Reading a nanobody's interface with a cyanobacterial anti-sigma factor antagonist

The surface this binder covers is mostly helical, with a few loop residues. It has a greasy center of leucines, valines and isoleucines, edged by serines, threonines and an asparagine that can hydrogen-bond, with a few charged residues nearby. It belongs to an anti-sigma factor antagonist from Cyanobacteriota, a member of a protein family that helps control transcription by binding anti-sigma factors. The binder is a nanobody, a single antibody domain that makes contact mainly through three loops, CDR1 to CDR3. All structures and binding effects described here are computed predictions; none has been measured.

Target sequence: MALANNCEEILLRPQGCLDLRGGRWLQQQLESIAPRRYKFWVVDLSSVEFIDSSGLVALVGGLNAATQAGARLILCGLRPSAQLIFDITQLDRVFTIFETYEALLASLSIPEEVSLL
Starting nanobody sequence: QVQLQESGGGLVQAGGSLRLSCAASGSFFYINQMGWYRQAPGKQRELVAAIFSNGRTEYANSVKGRFTISRDNAANTVYLQMNSLKPEDTAVYYCNVLARLRRNWLHVYWGQGTQVTVSS

Modelled complex:
């Protein structure tokens, strides 16, 4: 099938803490999907209550892995406490971040199947 | 490219002190954060301490009050002052650096590790 590379997106929803352990989980998930050639790797942070320096290392590693796989890593749902650490480290200049997953879908012009329901 | 040079490990008796250092060199815009991780035999690597470019720090609960992380931004060097060392602090200590290579390009670097051994 010649069009396998036009899959649009894959969504990952980490929960709890994006720390050393949560970061390892995220890295493993991204490694497993890299061969599938999704155009967008979406990490929804709305269920992440806490991010530390190890979590930032994992997010940057994920960004680099997405680039190597020909994908774009996109974040959404960043809570206010996590926004502070992004501001301090200027990571908001490096990542594409949407307020919600729904806002991301609207910006990518991808119609939801639910809209037909 | 960023190169990390670690030093300061070794053997020390319990209650003693060591100071680790890690100098970052190479081509980069600036360093967003620096830190120390450790891994004891048979265990997973864990965060010890981290310091951001604005001076904010993070510490593992097991080292608070005993260890102090600091950085010299002019030398691009991070230090870990380890006081009141305990046998459970025995591990390989790894320097970690999050460096901005370009305006929009970040990369993660790891040191080769330095052994710290605390004898009882």
């Amino acid at each position: 099938m010649a069009l396998a590379n036009n899959c649009e997106e894959i969504l990952l929803r980490p929960q709890g803490c994006l720390d050393l352990r949560g970061g390892r989980w995220l890295q493993q998930q991204l490694e497993s999907i890299a061969p599938r050639r999704y155009k967008f790797w979406v990490v929804d942070l709305s269920s992440v209550e806490f991010i530390d320096s190890s979590g930032l290392v994992a997010l940057v590693g994920g960004l680099n892995a997405a680039t190597q796989a020909g994908a774009r890593l996109i974040l959404c749902g960043l809570r206010p406490s996590a926004q502070l650490i992004f501001d301090i480290t200027q990571l908001d200049r490096v990542f594409t971040i949407f307020e919600t997953y729904e806002a991301l879908l609207a910006s990518l012009s991808i119609p939801e199947e639910v809209s037909l329901l | 490219q960023v190169q990390l040079q670690e030093s300061g490990g070794g053997l020390v008796q319990a209650g003693g002190s060591l100071r680790l250092s890690c100098a970052a060199s190479g081509s980069f815009f600036y360093i967003n954060q620096m830190g120390w991780y450790r891994q004891a035999p048979g265990k997973q690597r864990e965060l010890v301490a981290a310091i951001f470019s604005n001076g904010r720090t993070e510490y593992a609960n097991s080292v608070k009050g005993r260890f102090t992380i600091s950085r010299d931004n002019a030398a691009n060097t991070v230090y870990l002052q380890m006081n009141s060392l305990k046998p459970e602090d025995t591990a390989v200590y790894y320097c970690n650096v999050l460096a901005r290579l370009r305006r929009n390009w970040l990369h993660v670097y790891w040191g080769q590790g330095t052994q710290v051994t605390v004898s009882s």

Residues are numbered sequentially along each chain, not by an antibody scheme. In the starting model, binder residues N32 and Q33 (CDR1) hydrogen-bond to the backbone of target T89 and S53. Binder F52 (CDR2) lies against target S53, I85 and T89. Binder L98, L106 and V108 (CDR3) cover target V60, with L106 also reaching L91 and V94. From the framework, binder Y37 hydrogen-bonds to target S54, while Q44 and R45 engage target R24. This design is the first template, and each mutant below is compared with the template of the moment.

1. The first mutant carries two mutations, Q to L at position 33 in CDR1 and H to Q at position 107 in CDR3. Q33 hydrogen-bonds to the backbone of target S53 and packs against that residue; H107 hydrogen-bonds to target N64. Our model suggests that the pair enhances recognition of the target, so this mutant becomes the template. L33 gives up the hydrogen bond but still packs on S53, and Q107 keeps the bond to N64. A plausible reason is that leucine has no polar group to satisfy when buried, but the two mutations are not separated here.

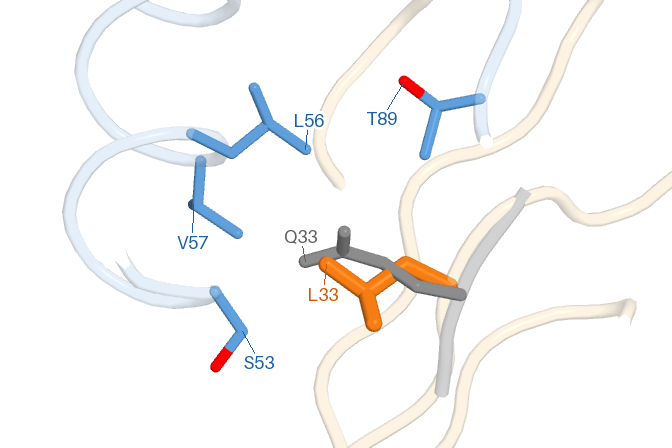
Close-up of Q to L at position 33, with the old side chain in gray, the new one in orange and target residues S53, L56, V57 and T89 in blue. Only one of the repeated predictions is pictured each time, with dashes for its possible hydrogen bonds; only those that persist from model to model count as bonds in the text.

2. Three mutations come together: N to I at position 32, F to Y at position 52 and R to Q at position 100. In the template, N32 hydrogen-bonds to the backbone of target T89, F52 packs against S53, I85, I88 and T89, and R100 hydrogen-bonds to the backbone of T89 and Q90. For this mutant, the predicted strength of binding grows, and it becomes the template. I32 now packs on T89, and Y52 keeps all of F52's packing while adding a hydrogen bond to the backbone of S53. Q100 makes no steady contact. Tyrosine's hydroxyl, which phenylalanine lacks, probably helps, though the credit belongs to the set.

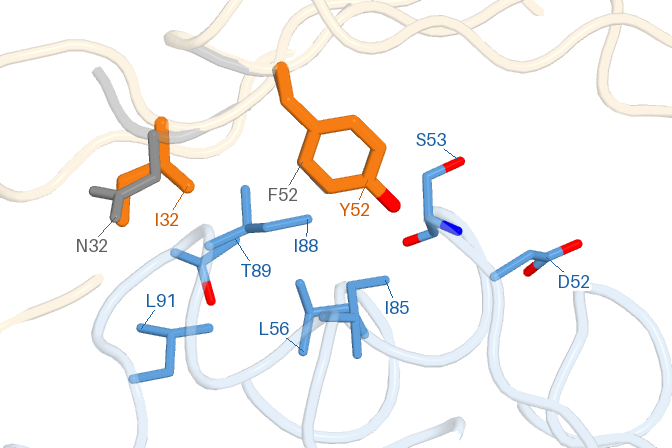
Close-up of F to Y at position 52 and N to I at position 32, with target residues D52, S53, L56, I85, I88, T89 and L91.

3. The next mutation is F to S at position 29 in CDR1, a large aromatic side chain exchanged for a small polar one. F29 has no steady contact with the target. Predicted affinity for the target after F to S: essentially unchanged. The template stays as it was. S29 does not touch the target either, so the likely reason is simply that this side chain lies outside the interface.

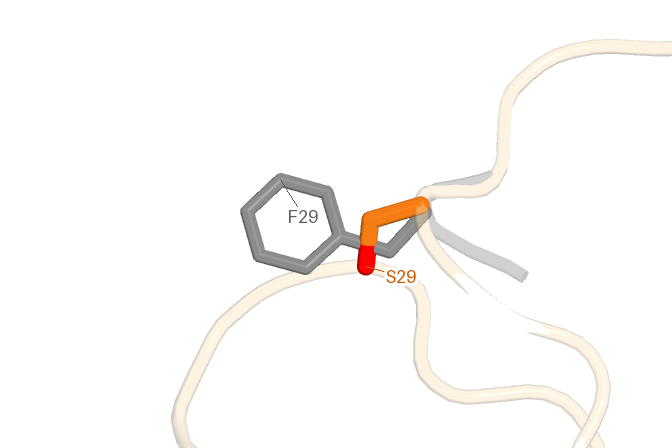
Close-up of F to S at position 29, where no target residue is close enough to be drawn.

4. In CDR3, A to V at position 99 adds a little greasy bulk. A99 makes no steady contact with the target. The A to V mutant is predicted to keep roughly the affinity of the template, which is retained. V99 makes no contact of its own, and binder Q44 loses its hydrogen bond to target R24. The near-equal result suggests that this one bond matters little, or that its loss is offset elsewhere.

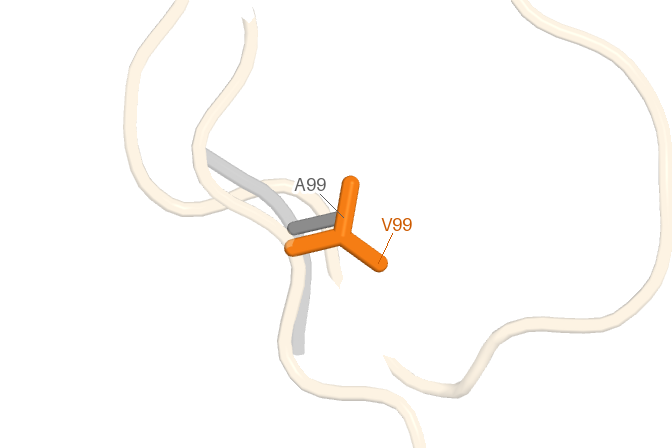
Close-up of A to V at position 99, where no target residue is close enough to be drawn.

5. This mutant combines I to F at position 32, Y to F at position 52 and Q to N at position 107. I32 packs on target T89; Y52 packs on S53, I85, I88 and T89 and hydrogen-bonds to the backbone of S53; Q107 only grazes N64. Our model suggests that the trio strongly hinders recognition of the target, and the template stands. F32 reaches L91 as well as T89, and N107 gains a hydrogen bond to N64. F52, however, loses the bond to S53 and the contact with I88, though it touches L56. The missing hydroxyl at position 52 may contribute, but the three mutations cannot be told apart.

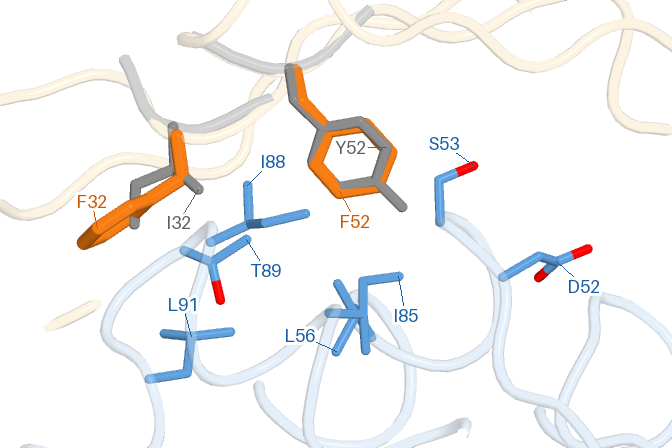
Close-up of Y to F at position 52 and I to F at position 32, with target residues D52, S53, L56, I85, I88, T89 and L91.

6. Here N becomes W at position 54, E becomes G at position 58, both in CDR2, and Q becomes L at position 107. N54 touches target I88 only lightly, and Q107 does the same with N64. E58 does more: it packs on D52 and S53 and hydrogen-bonds to both the side chain and the backbone of S53, despite sitting near the like charge of D52. For this mutant, the predicted strength of binding shrinks greatly, so the template is kept. The model does not place the mutant reliably, so its contacts cannot be read. Glycine has no side chain to replace those of E58, which may be part of the cause.

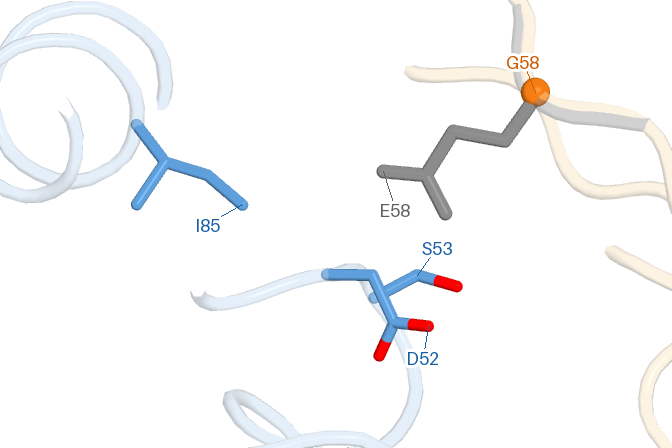
Close-up of E to G at position 58, with the mutant laid onto the earlier design's pose and target residues D52, S53 and I85.

7. A single mutation, Y to N at position 52, replaces an aromatic ring with a short polar side chain. Y52 packs on target S53, I85, I88 and T89 and hydrogen-bonds to the backbone of S53. Predicted affinity for the target after Y to N: sharply reduced. The template does not change. No trustworthy arrangement emerges for N52, but asparagine is probably too small and too polar to cover the greasy surface that the tyrosine covers.

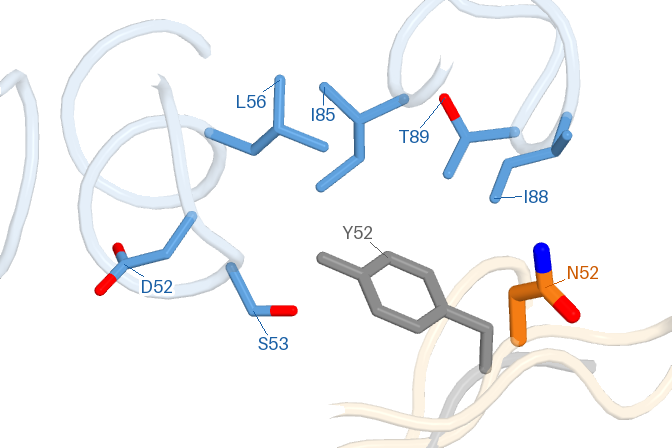
Close-up of Y to N at position 52, with target residues D52, S53, L56, I85, I88 and T89.

8. At position 33, L to D swaps a greasy side chain for a negatively charged one. L33 packs against target S53. The L to D mutant is predicted to lose a great deal of affinity for the target, and the template remains. The modelled pose is too uncertain to show what D33 touches. The likely reason is charge, which is costly to bury where leucine sits comfortably.

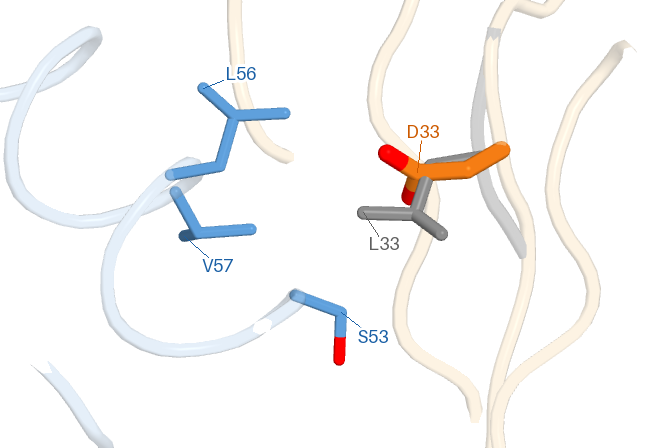
Close-up of L to D at position 33, with the mutant laid onto the earlier design's pose and target residues S53, L56 and V57.

9. Three mutations fall together on the CDR1 and CDR2 contacts: I to N at position 32, L to Q at position 33 and Y to F at position 52. In the template, I32 packs on target T89, L33 on S53, and Y52 on S53, I85, I88 and T89, with its hydrogen bond to the backbone of S53. Our model suggests that this combination severely hinders recognition of the target; the template holds. N32 and Q33 gain hydrogen bonds to the backbone of T89 and S53, and F52 keeps its packing but loses its bond. The contacts alone do not explain so large a drop. One possibility is that burying the polar side chains costs more than their new bonds return.

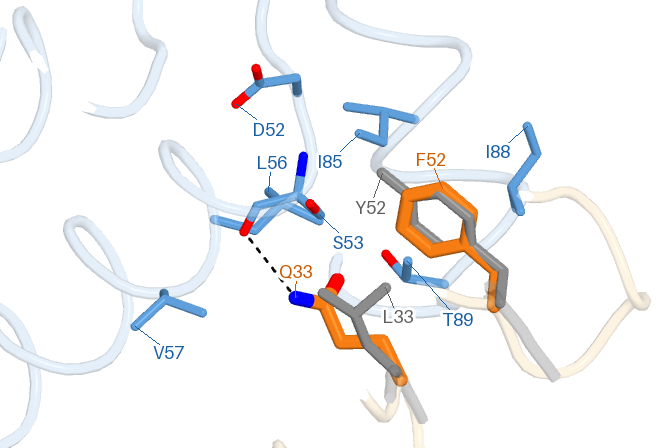
Close-up of Y to F at position 52 and L to Q at position 33, with target residues D52, S53, L56, V57, I85, I88 and T89.

10. In CDR3, L to F at position 106 enlarges a greasy side chain. L106 packs on target V60, L91 and V94, and its backbone hydrogen-bonds to N64. For the L to F mutant, the predicted strength of binding falls steeply, and the template is unchanged. F106 keeps every one of those contacts and adds L63, while binder W105 gains N64 and T67; only the bond from binder Q44 to R24 disappears. The contact list therefore does not account for the loss. The bulkier ring may fit poorly here.

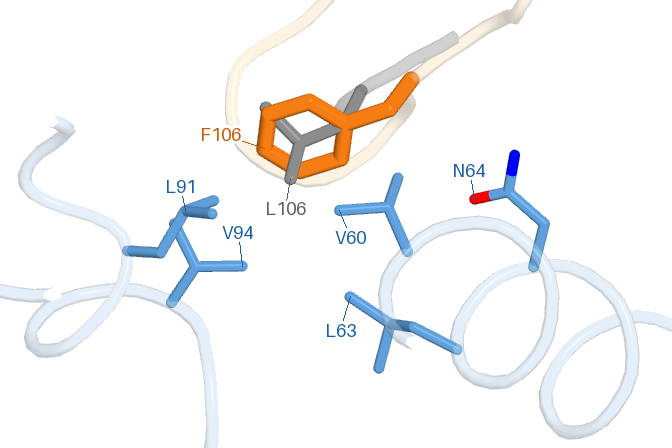
Close-up of L to F at position 106, with target residues V60, L63, N64, L91 and V94.

11. The mutations are Y to K at position 30, N to D at position 54 and E to S at position 58. Y30 has no steady contact in the template, and N54 just reaches target I88. E58 packs on D52 and S53 and hydrogen-bonds to S53 through both side chain and backbone. Predicted affinity for the target after these three mutations: greatly reduced. The template is kept. The mutant has no dependable modelled pose. Serine is much shorter than glutamate and may not replace its contacts, but the other two mutations could share the blame.

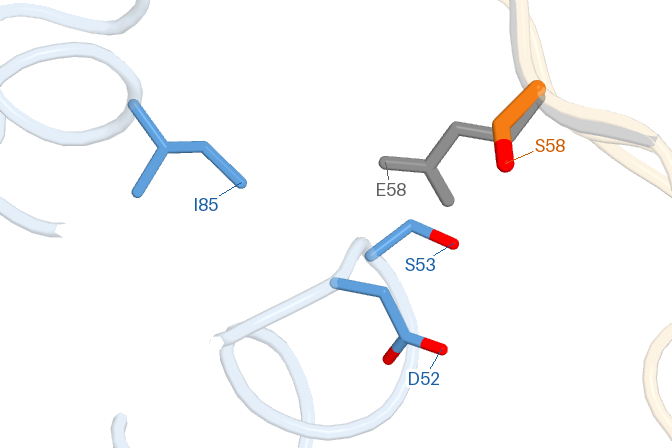
Close-up of E to S at position 58, with the mutant laid onto the earlier design's pose and target residues D52, S53 and I85.

12. N to R at position 54 is tested alone, putting a long, positively charged side chain where a short neutral one makes slight contact with target I88. The N to R mutant is predicted to hold about the same affinity as the template, which stays in place. R54 has no steady contact with the target. The original contact was weak, so little seems to be lost with it.

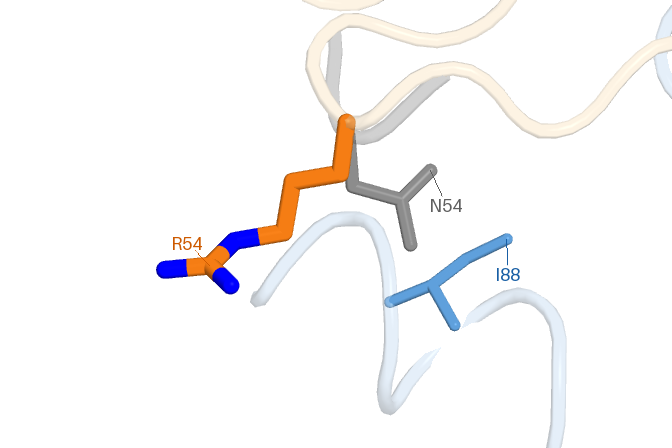
Close-up of N to R at position 54, with target residue I88.

13. Y to W at position 52 trades one aromatic side chain for a larger one. Y52 packs on target S53, I85, I88 and T89 and hydrogen-bonds to the backbone of S53. Our model suggests that Y to W badly hinders recognition of the target, and the template is retained. W52 still packs on S53, I85 and T89 and adds L56, which binder L98 also reaches. It loses I88 and the hydrogen bond. Tryptophan's extra size and its lack of a hydroxyl are the likely problems.

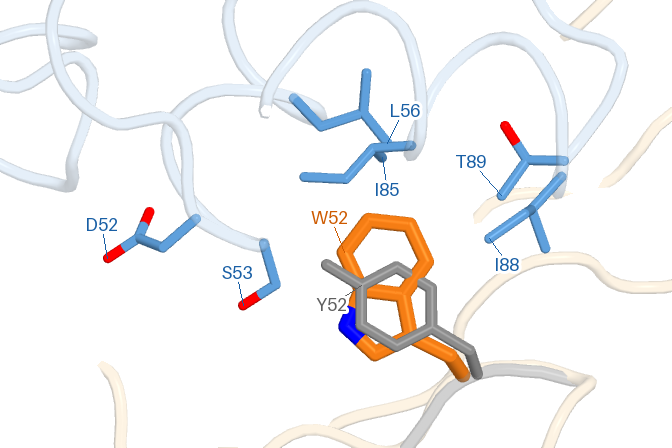
Close-up of Y to W at position 52, with target residues D52, S53, L56, I85, I88 and T89.

14. Y to H at position 52 also keeps an aromatic ring, but a smaller and more polar one. The tyrosine it replaces has the same packing on S53, I85, I88 and T89 and the same bond to the backbone of S53. For the Y to H mutant, the predicted strength of binding drops by a wide margin, so the template continues. H52 packs only on I85. Its smaller, more polar ring probably covers this greasy surface less well.

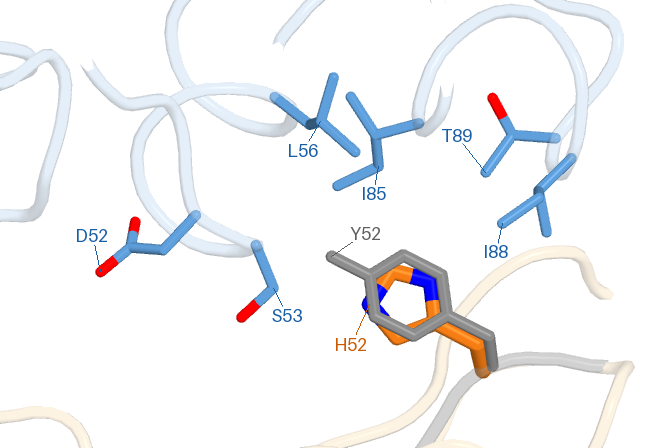
Close-up of Y to H at position 52, with target residues D52, S53, L56, I85, I88 and T89.

15. L to T at position 106 makes the side chain smaller and more polar. L106 packs on target V60, L91 and V94, with a hydrogen bond from its backbone to N64. Predicted affinity for the target after L to T: improved. This mutant becomes the template. T106 keeps all of those contacts. Around it, binder N96 gains V57 and L98 gains L56 and V57, while V108 lets go of V57. The smaller side chain may relieve crowding and let its neighbors settle closer.

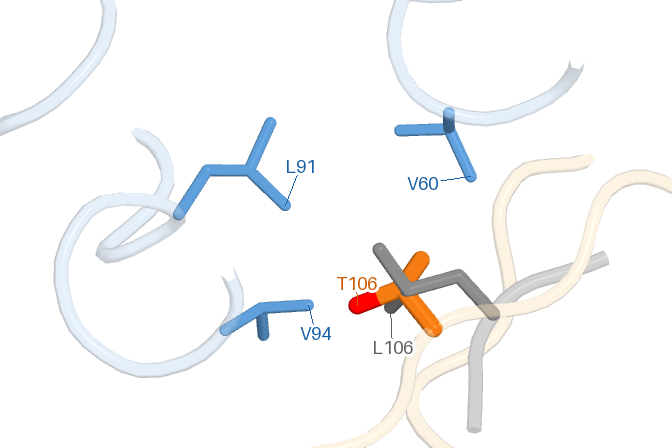
Close-up of L to T at position 106, with target residues V60, L91 and V94.

16. Q to F at position 107 replaces a polar side chain with a greasy aromatic one. In the current template, Q107 packs on target N64 and hydrogen-bonds to it. The Q to F mutant is predicted to lose affinity for the target, and the template is not replaced. F107 still packs on N64 but cannot make the side-chain hydrogen bond, which is the likely reason. Nearby, binder W105 loses L63 and N64 and N96 loses V57, while V108 gains V57.

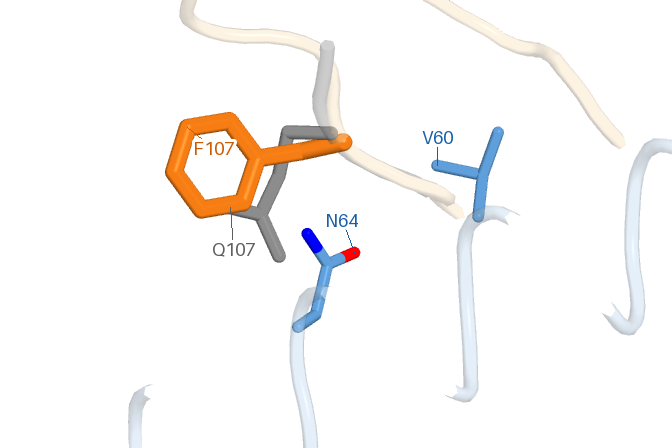
Close-up of Q to F at position 107, with target residues V60 and N64.

17. The mutations are L to P at position 33, N to Y at position 96 and W to E at position 105. L33 packs on target S53, N96 on V57, and W105 on L63, N64 and T67. Our model suggests that the three together hinder recognition of the target very strongly, so the template survives. With no convincing pose for the mutant, its contacts stay unknown. Glutamate, smaller and charged, is a poor substitute for tryptophan's broad ring, but no single mutation can be held responsible.

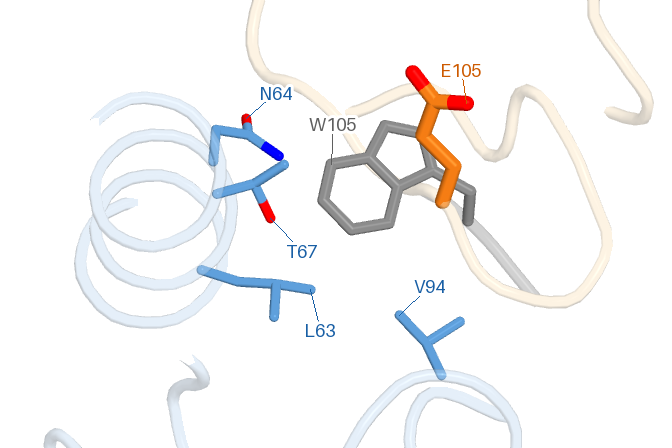
Close-up of W to E at position 105, with the mutant laid onto the earlier design's pose and target residues L63, N64, T67 and V94.

The best design overall is the mutant from paragraph 15. It carries N32I, Q33L, F52Y, R100Q, L106T and H107Q, and is predicted to bind far more strongly than the starting nanobody.

Final nanobody sequence: QVQLQESGGGLVQAGGSLRLSCAASGSFFYIILMGWYRQAPGKQRELVAAIYSNGRTEYANSVKGRFTISRDNAANTVYLQMNSLKPEDTAVYYCNVLAQLRRNWTQVYWGQGTQVTVSS

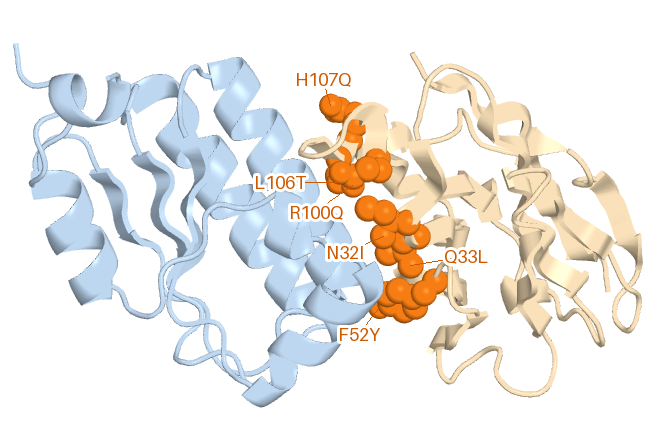
The whole final complex, with the target in pale blue, the binder in pale orange and the side chains that differ from the start as orange spheres.

What does this target want from a binder? The clearest answer is at position 52, where the predictions favor tyrosine: asparagine, tryptophan and histidine each cost a great deal on their own, and phenylalanine appears only in combinations that fare badly. The side chain needs a ring of the right size to cover I85 and T89, and a hydroxyl appears to help it hold S53.

At position 106 the predictions favor a small side chain. Threonine improves on leucine and phenylalanine is much worse, although all three touch V60, L91 and V94. A longer contact list is not always a better fit.

Position 33 suits leucine against S53 and should not carry a negative charge. Isoleucine at position 32 belongs to a favored set, but its own share is unproven. At position 107, glutamine suits N64 and phenylalanine weakens the prediction; asparagine and leucine were seen only in poor combinations. E58 and W105 make several contacts and are best kept, though their replacements were never tested alone.

Positions 29 and 99 tolerate the changes tried, as does position 54 when it becomes arginine, so they offer room for adjustment but little predicted gain. In short, the predictions favor a well-sized tyrosine over S53 and I85, compact packing near V60, and a polar partner for N64, while warning against buried charge and excess bulk.